Engineer: A helix at this site presents a tryptophan to the antibody. What are we working with?

Analyst: That tryptophan belongs to the target, a YD repeat-containing protein from Actinomycetes, or possibly one domain of it. All structures here are modeled, so every effect on binding is a prediction, not a measurement.

Engineer: The target sequence is: MEYRWRYQDEQGREVDTSGSDTFADQVDAEDWLSAHWPELRAAGVASVTLLHNESEVYGPMSLSPAD

The starting antibody Fv is: VH: QVQLVQSGAEVKKPGASVKVSCKASGYTFTTYYINWMRQAPGQGLEWMGWIFPYEDYAKYADKFQGRVTFTLDTSISTAYMELSRLRSDDTAVYYCARGLFIGPSGTYWGQGTLVTVSS VL: DVVMTQSPLSLPVTLGQPASISCRSSQSLVNSYGINLLHWYLQKPGQSPQLLIYKASNRFSGVPDRFSGSGSGTDFTLKISRVEAEDVGVYYCMQSGQFPSTFGQGTKLEIK

Modelled complex:
């Protein structure tokens, strides 16, 4: 049972970044995102989708902190 | 271990200002929101606003706009809340809490700081 | 502002029995990504609040599985399958979907 993030650029194309971690729990994946989202933006990631066993939990969710 | 340690209790007169500190440890200070809440004696929780250290940008609930200022010292992983022109109904326990990128305003909370405003 | 209404406000429970707390919001808490931005906190006597459930149904780290959350939109429920003595305190729902964030009035859970 694993969670992971799928990353997409501004055109919706999948971006492969180093450190594509998997997580046992949703809270761990979400904490990881909170710690790393600026690095993901700098690497060209515009949005993220949370996957659980390859099924979408939510997303694509923008990494723009406009809110 | 994630920890938020707040400054000690304060007693103030009406019209004064108070500045509460919140020192964070055990995580990357700059990428998480810091939220501020308060709780008057015997009452429920009230959200005051947040500051985002990565961009040094704060947003305040309308009720506190013009009286509250959130600031940072990132070199010591510390957030501050300053509330001015204090009134007796500002007597409360003030909390800082670490929020997620999107989600709850408080995953880990400071121990609280009692501010008493009395004549 | 979004008004968060909890019921009941006082909840006496016998040890080992289930408990249920309702939270209703004056506006939908679902954001544009389909996320319910409704969270549950427990404040034990003399302590800071602690997160139990976030985004309606996700248990925070270290929260026992006897706590569960459900609901969507405007109606949400926190359930405790078997109340233990350590569960005593005031439960708050909180929304982070609309500015400003707002809390419910609190539900005081006591052992009778």

Numbering runs sequentially along each chain, not by an antibody scheme. What does heavy-chain p.Phe52Leu do?

Analyst: Phe52, in CDR-H2, rests against that tryptophan, target Trp37. The substitution is expected to enhance affinity and becomes the baseline. Leucine keeps Trp37 and adds target Pro65, while heavy-chain Ile102 gains target Leu33 and Tyr58. A smaller hydrophobic side chain may let the surfaces settle together.

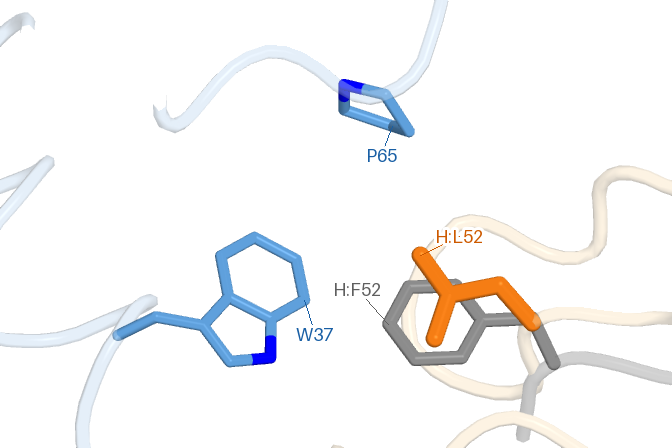
Heavy-chain p.Phe52Leu, with the old side chain gray, the new one orange, and target Trp37 and Pro65 blue. These views use one predicted model apiece and draw its polar contacts as dashes; some don't hold up in repeat predictions, and the text doesn't count them.

Engineer: And heavy-chain p.Phe101Leu?

Analyst: In CDR-H3, Phe101 lies against target Ser34, Trp37 and Leu63, and its backbone hydrogen-bonds to Ser34. This variant is less likely to bind, by the model, so the baseline stands. Leucine keeps the bond but trades Leu63 for target Leu33, suggesting that leaving Leu63 uncovered has a cost.

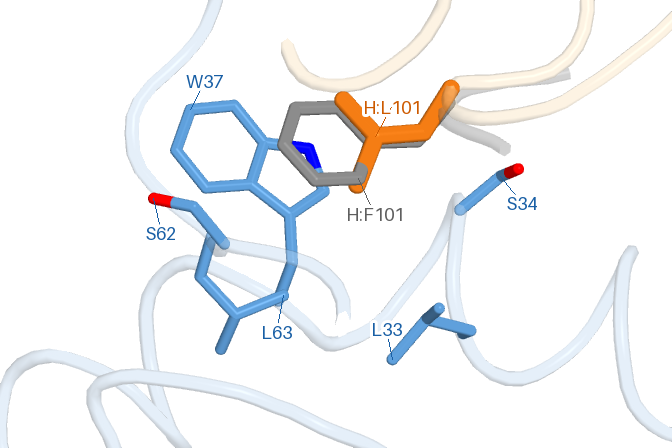
Heavy-chain p.Phe101Leu with target Leu33, Ser34, Trp37 and Leu63.

Engineer: What about heavy-chain p.Tyr54Ala + p.Phe101Met + light-chain p.Phe60Met?

Analyst: Besides Phe101, this replaces the rings covering target Trp37 and Pro38 (Tyr54) and target Val27 (Phe60). It is expected to reduce affinity greatly and is dropped. No reliable binding arrangement emerges. Losing so much aromatic surface may be responsible, but no single substitution can be blamed.

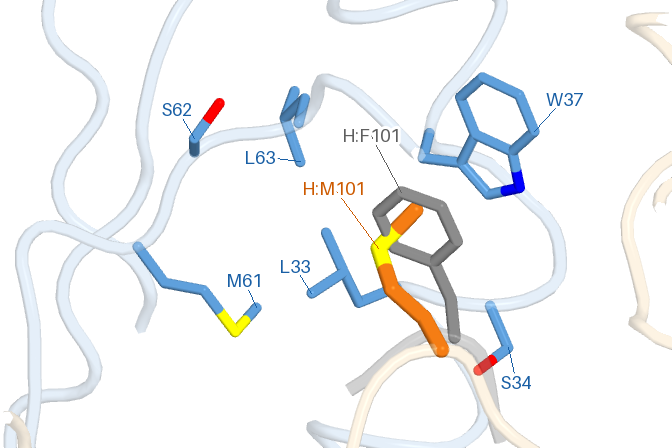
Heavy-chain p.Phe101Met with target Ser34, Trp37, Met61 and Leu63.

Engineer: How does heavy-chain p.Thr31Val fare?

Analyst: Thr31, in CDR-H1, touches target Ala35, Trp37 and Pro38. Its hydroxyl bonds to the backbone of target Ser34, and its own backbone bonds to Trp37. By the model, the variant is far less likely to bind, so threonine stays. Valine is similar in size but loses the Ser34 bond and the packing against Trp37. Heavy-chain Tyr32 also stops packing against target Asp31. The missing hydroxyl is the likely cause.

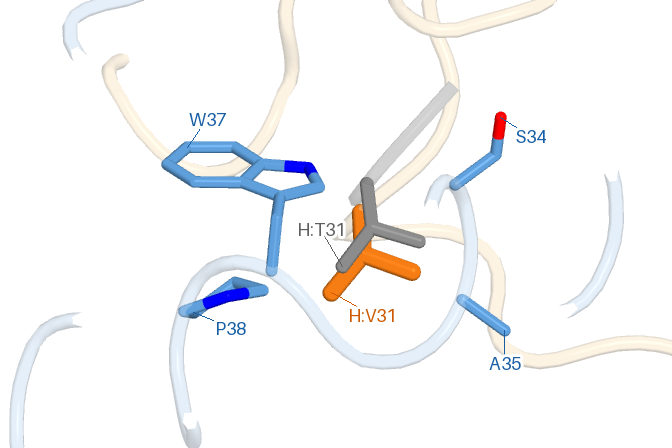
Heavy-chain p.Thr31Val with target Ser34, Ala35, Trp37 and Pro38.

Engineer: And next door, heavy-chain p.Tyr32Ser?

Analyst: Tyr32 lies across target Asp31, Ser34 and Ala35, hydrogen-bonding to both the side chain and backbone of Asp31. Serine is expected to reduce affinity sharply and is not kept. The complex cannot be placed with confidence. Serine has a hydroxyl too, but probably lacks the reach and surface that the ring provides.

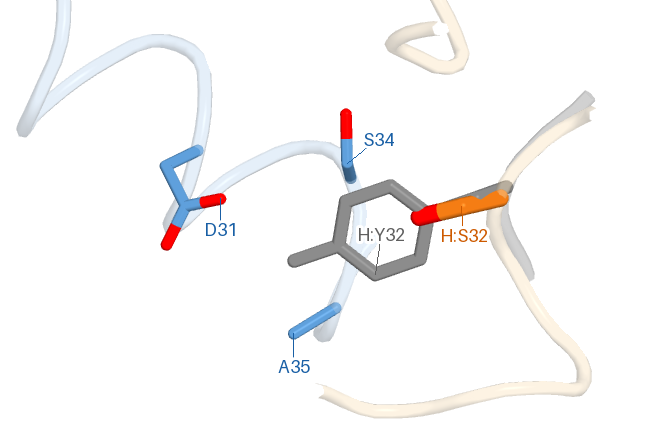
Heavy-chain p.Tyr32Ser with target Asp31, Ser34 and Ala35.

Engineer: What happens with heavy-chain p.Tyr33Trp?

Analyst: This CDR-H1 tyrosine only grazes target Pro65. The model makes the variant much less likely to bind, leaving the baseline unchanged. Tryptophan presses against Pro65, but the antibody shifts. Heavy-chain Thr31 loses its packing against target Trp37, and heavy-chain Ile102 loses target Leu33 and Tyr58. The larger ring appears to gain its contact at the expense of others.

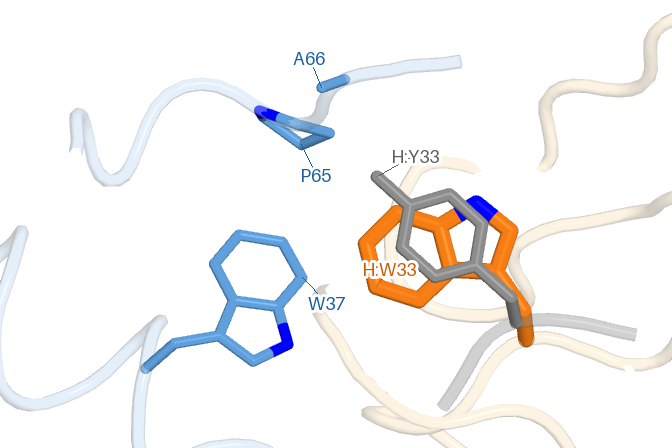
Heavy-chain p.Tyr33Trp with target Trp37, Pro65 and Ala66.

Engineer: And light-chain p.Ile35Phe?

Analyst: Ile35, in CDR-L1, sits against target Tyr58. Predicted affinity is about the same, and isoleucine is retained. Phenylalanine keeps Tyr58 and also reaches target Met61, so there seems to be room for a ring but little reward for it.

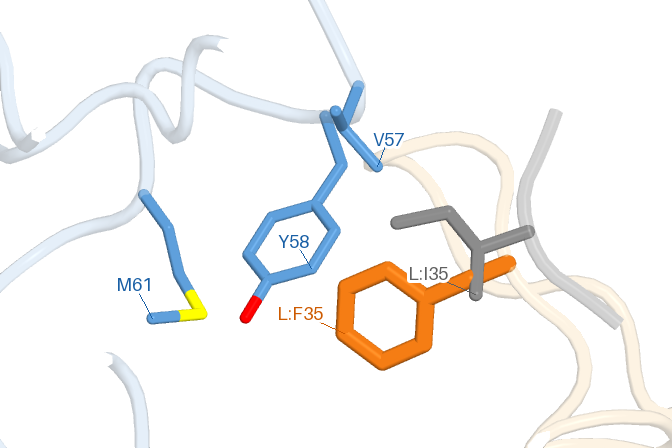
Light-chain p.Ile35Phe with target Val57, Tyr58 and Met61.

Engineer: What does light-chain p.Ser61Asp do?

Analyst: Ser61, in CDR-L2, just brushes target Val27. Aspartate is expected to reduce affinity and is set aside. It makes no lasting target contact, and heavy-chain Ile102 loses target Leu33 and Tyr58. A negative charge may sit poorly near this acidic helix, though the contacts do not establish that.

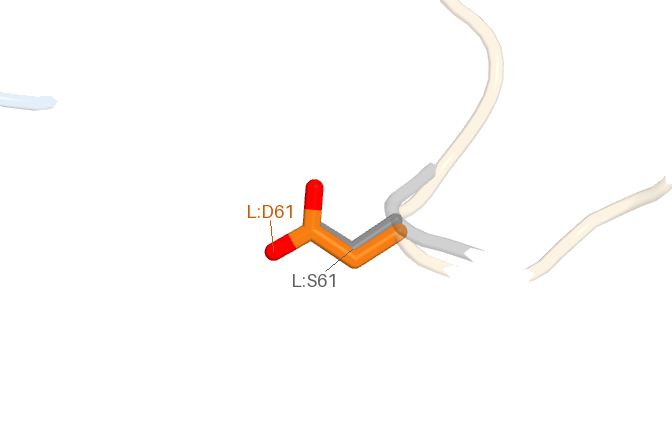
Light-chain p.Ser61Asp, with the old binder laid onto the new pose and no target residue close enough to draw.

Engineer: How about heavy-chain p.Tyr32Phe + p.Tyr54Leu + p.Phe101Leu?

Analyst: Tyr32 bonds to target Asp31, Tyr54 covers target Trp37 and Pro38, and Phe101 reaches target Leu63. The combination is less likely to bind, by the model, and is not adopted. The new residues at 32 and 54 preserve their packing, but the Asp31 hydrogen bonds disappear. Leu101 again misses Leu63, and heavy-chain Ile102 loses target Leu33 and Tyr58. Any of these losses could contribute.

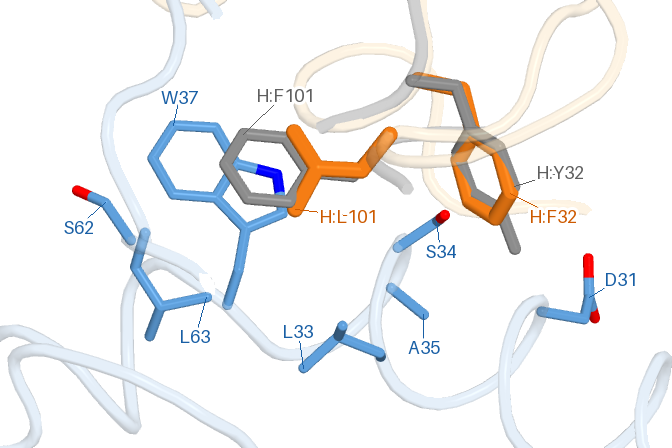
Heavy-chain p.Tyr32Phe + p.Phe101Leu with target Asp31, Ser34, Trp37 and Leu63.

Engineer: And heavy-chain p.Tyr54Val alone?

Analyst: That replaces the CDR-H2 ring over target Trp37 and Pro38. A reduction in affinity is expected, so tyrosine remains. Valine holds Trp37 but not Pro38, and heavy-chain Thr31 and Ile102 lose some packing, although light-chain Tyr33 gains a bond to the backbone of target Ser62. Valine is probably too short to span the patch.

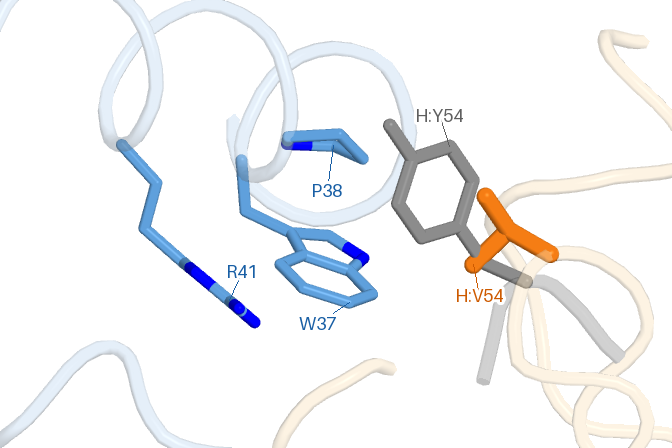
Heavy-chain p.Tyr54Val with target Trp37, Pro38 and Arg41.

Engineer: What comes of heavy-chain p.Tyr32Asn + p.Phe101Ile + light-chain p.Tyr33Gln?

Analyst: Both heavy-chain rings meet the target helix around Ser34, while light-chain Tyr33 rests on target Pro60 and Met61. The variant is far less likely to bind, by the model, and is discarded. Its placement is too uncertain to read contacts from. Lost ring packing is a plausible cause, but the effects cannot be separated.

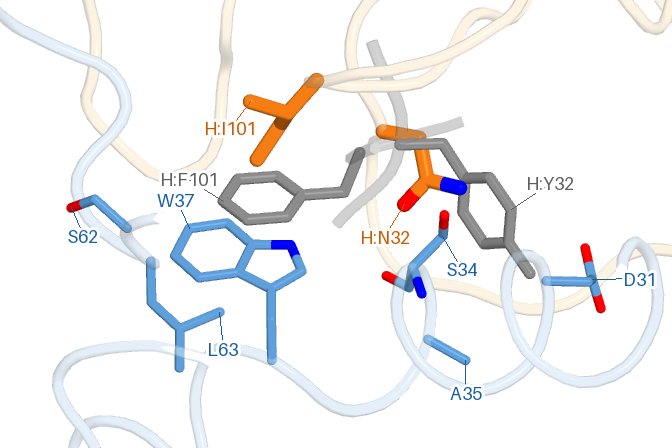
Heavy-chain p.Tyr32Asn + p.Phe101Ile, laid onto the earlier design's pose, with target Asp31, Ser34, Trp37 and Leu63.

Engineer: And heavy-chain p.Tyr32Thr + light-chain p.Tyr33Pro + p.Asn58Gly?

Analyst: These tyrosines are the ones on target Asp31 and on target Pro60 and Met61, respectively, and Asn58 skims target Gln26. The set is expected to reduce affinity greatly, so the baseline holds. Again there is no dependable complex. Beyond removing the rings, the set adds proline and glycine, which could reshape the light-chain loops.

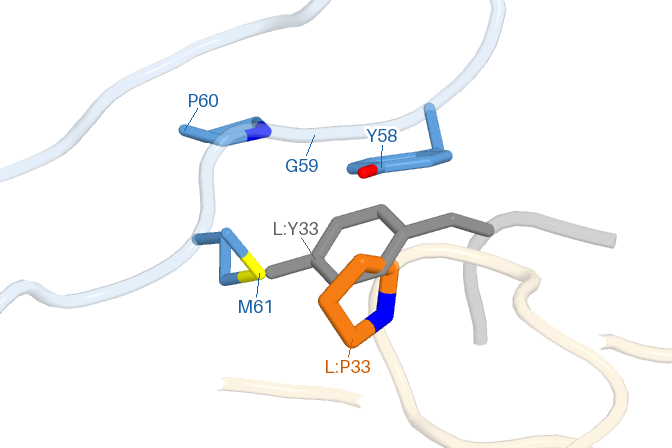
Light-chain p.Tyr33Pro with target Tyr58, Gly59, Pro60 and Met61.

Engineer: What about light-chain p.Asn31Asp?

Analyst: Asn31, in CDR-L1, makes only glancing contact with target Met61. This variant is more likely to bind, by the model, and becomes the baseline, carrying heavy-chain Leu52 with it. The aspartate has no consistent partner on the target, so the contacts do not explain the gain.

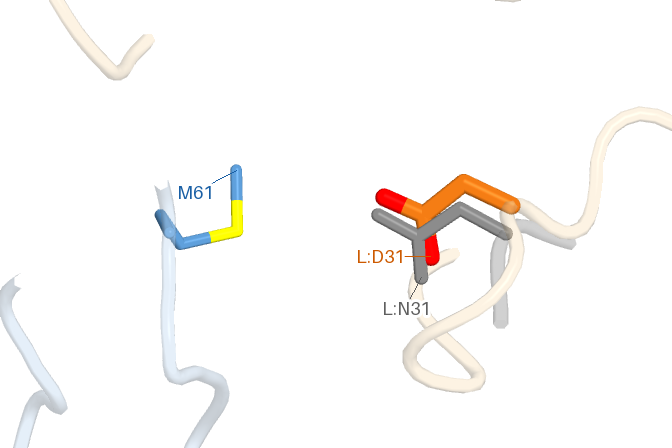
Light-chain p.Asn31Asp with target Met61.

Engineer: How does heavy-chain p.Lys59Pro + p.Arg98Asn + p.Ile102Pro fare?

Analyst: Lys59 scarcely reaches target Asp67, Arg98 forms a salt bridge with target Asp31, and Ile102 nestles among target Leu33, Tyr58 and Met61. A large reduction in affinity is expected, and none is kept. The model finds no trustworthy arrangement. Asparagine cannot supply the charge, and prolines may distort the loops, but their shares are unknown.

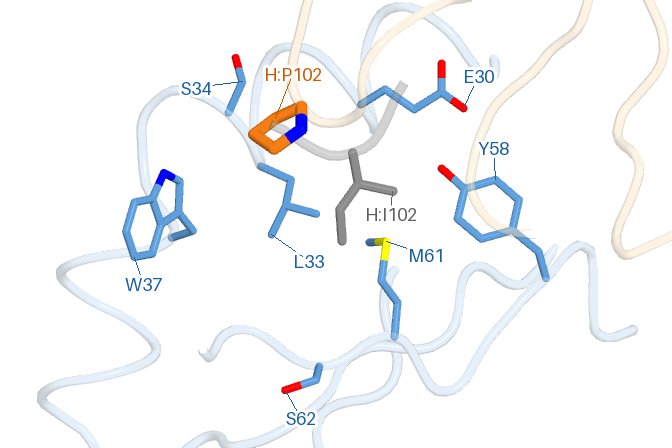
Heavy-chain p.Ile102Pro with target Leu33, Trp37, Tyr58 and Met61.

Engineer: And heavy-chain p.Phe101Trp?

Analyst: In the current baseline, Phe101 touches target Ser34, Trp37, Leu63 and Pro65. With tryptophan, the antibody is much less likely to bind, by the model, so the baseline stays. Those contacts survive and target Ser64 is added, but light-chain Tyr54 loses its packing against target Glu30. The extra bulk may strain the fit, though the contacts hardly account for so large a drop.

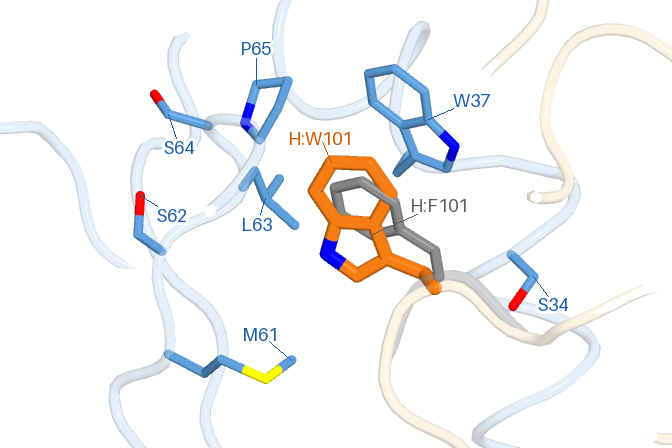
Heavy-chain p.Phe101Trp with target Ser34, Trp37, Leu63, Ser64 and Pro65.

Engineer: What does light-chain p.Asn58Asp do?

Analyst: Asn58, in CDR-L2, sits just within reach of target Gln26. The substitution is expected to reduce affinity sharply and is left out. Aspartate does form a hydrogen bond to Gln26, so the contacts offer no explanation. Repulsion from the acidic target is only a possibility.

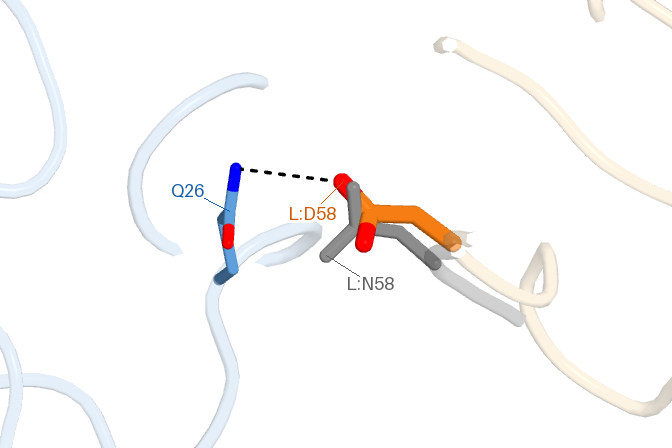
Light-chain p.Asn58Asp with target Gln26.

Engineer: And heavy-chain p.Phe101Leu + p.Ile102Phe + light-chain p.Ser32Asp?

Analyst: Phe101 meets target Ser34, Trp37, Leu63 and Pro65, Ile102 meets target Leu33, Tyr58 and Met61, and Ser32 has no stable contact. Together the substitutions are expected to enhance affinity, and they enter the baseline.

Leu101 gives up Leu63, but Phe102 takes it over, keeps isoleucine's partners, and adds target Val48 and a backbone hydrogen bond to Tyr58. Light-chain Asp32 still lacks a steady partner. Elsewhere, heavy-chain Tyr57 gains target Ala66, light-chain Tyr33 gains target Tyr58, and heavy-chain Glu55 loses target Pro65. The ring at 102 may fill the hydrophobic patch better and compensate for Leu101, which is unfavorable alone, but no variant isolates its effect.

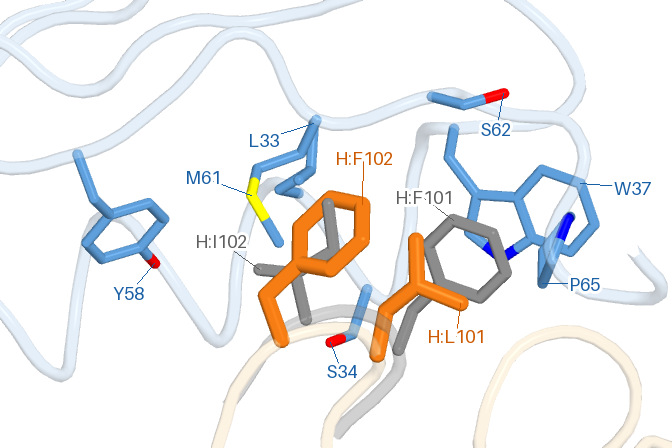
Heavy-chain p.Phe101Leu + p.Ile102Phe with target Leu33, Trp37, Tyr58, Met61 and Pro65.

Engineer: Which design is best overall?

Analyst: That one, combining heavy-chain p.Phe52Leu + p.Phe101Leu + p.Ile102Phe with light-chain p.Asn31Asp + p.Ser32Asp. By the model, it is far more likely to bind than the starting antibody, and its interface is predicted with confidence.

Its sequence is: VH: QVQLVQSGAEVKKPGASVKVSCKASGYTFTTYYINWMRQAPGQGLEWMGWILPYEDYAKYADKFQGRVTFTLDTSISTAYMELSRLRSDDTAVYYCARGLLFGPSGTYWGQGTLVTVSS VL: DVVMTQSPLSLPVTLGQPASISCRSSQSLVDDYGINLLHWYLQKPGQSPQLLIYKASNRFSGVPDRFSGSGSGTDFTLKISRVEAEDVGVYYCMQSGQFPSTFGQGTKLEIK

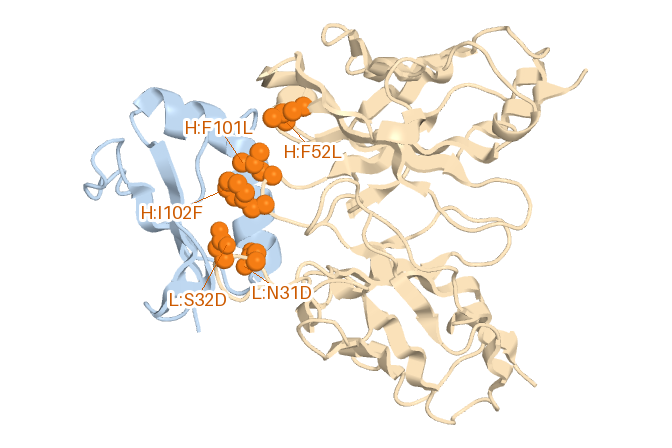
The whole final complex, with the target pale blue, the binder pale orange, and side chains that differ from the start as orange spheres.

Engineer: So what does this target want from a binder?

Analyst: Along the target helix, the predictions favor specific polar partners: the heavy-chain Thr31 hydroxyl for the backbone of target Ser34, and heavy-chain Tyr32 and Arg98 for target Asp31, though the arginine is never changed alone. Light-chain Tyr54 and Lys55 pair with target Glu30, but neither is varied.

Around target Trp37, they favor a compact leucine at heavy-chain 52 and a tyrosine at heavy-chain 54 that extends to target Pro38. For the target's hydrophobic patch of Leu33, Val48, Tyr58, Met61 and Leu63, they favor heavy-chain Leu101 together with Phe102, bordered by light-chain Tyr33 and a hydrophobic residue at light-chain 35. The favored design also has aspartates at light-chain 31 and 32, for reasons the contacts leave open.

The predictions argue against removing the hydroxyl at heavy-chain 31, shrinking heavy-chain Tyr32 or Tyr54, placing tryptophan at heavy-chain 33 or 101, and adding aspartate at light-chain 58 or 61. Combinations that strip several rings or put proline into the loops also fare poorly. A new contact alone is not enough: the predictions favor covering the hydrophobic patch while keeping the polar bonds to the helix intact.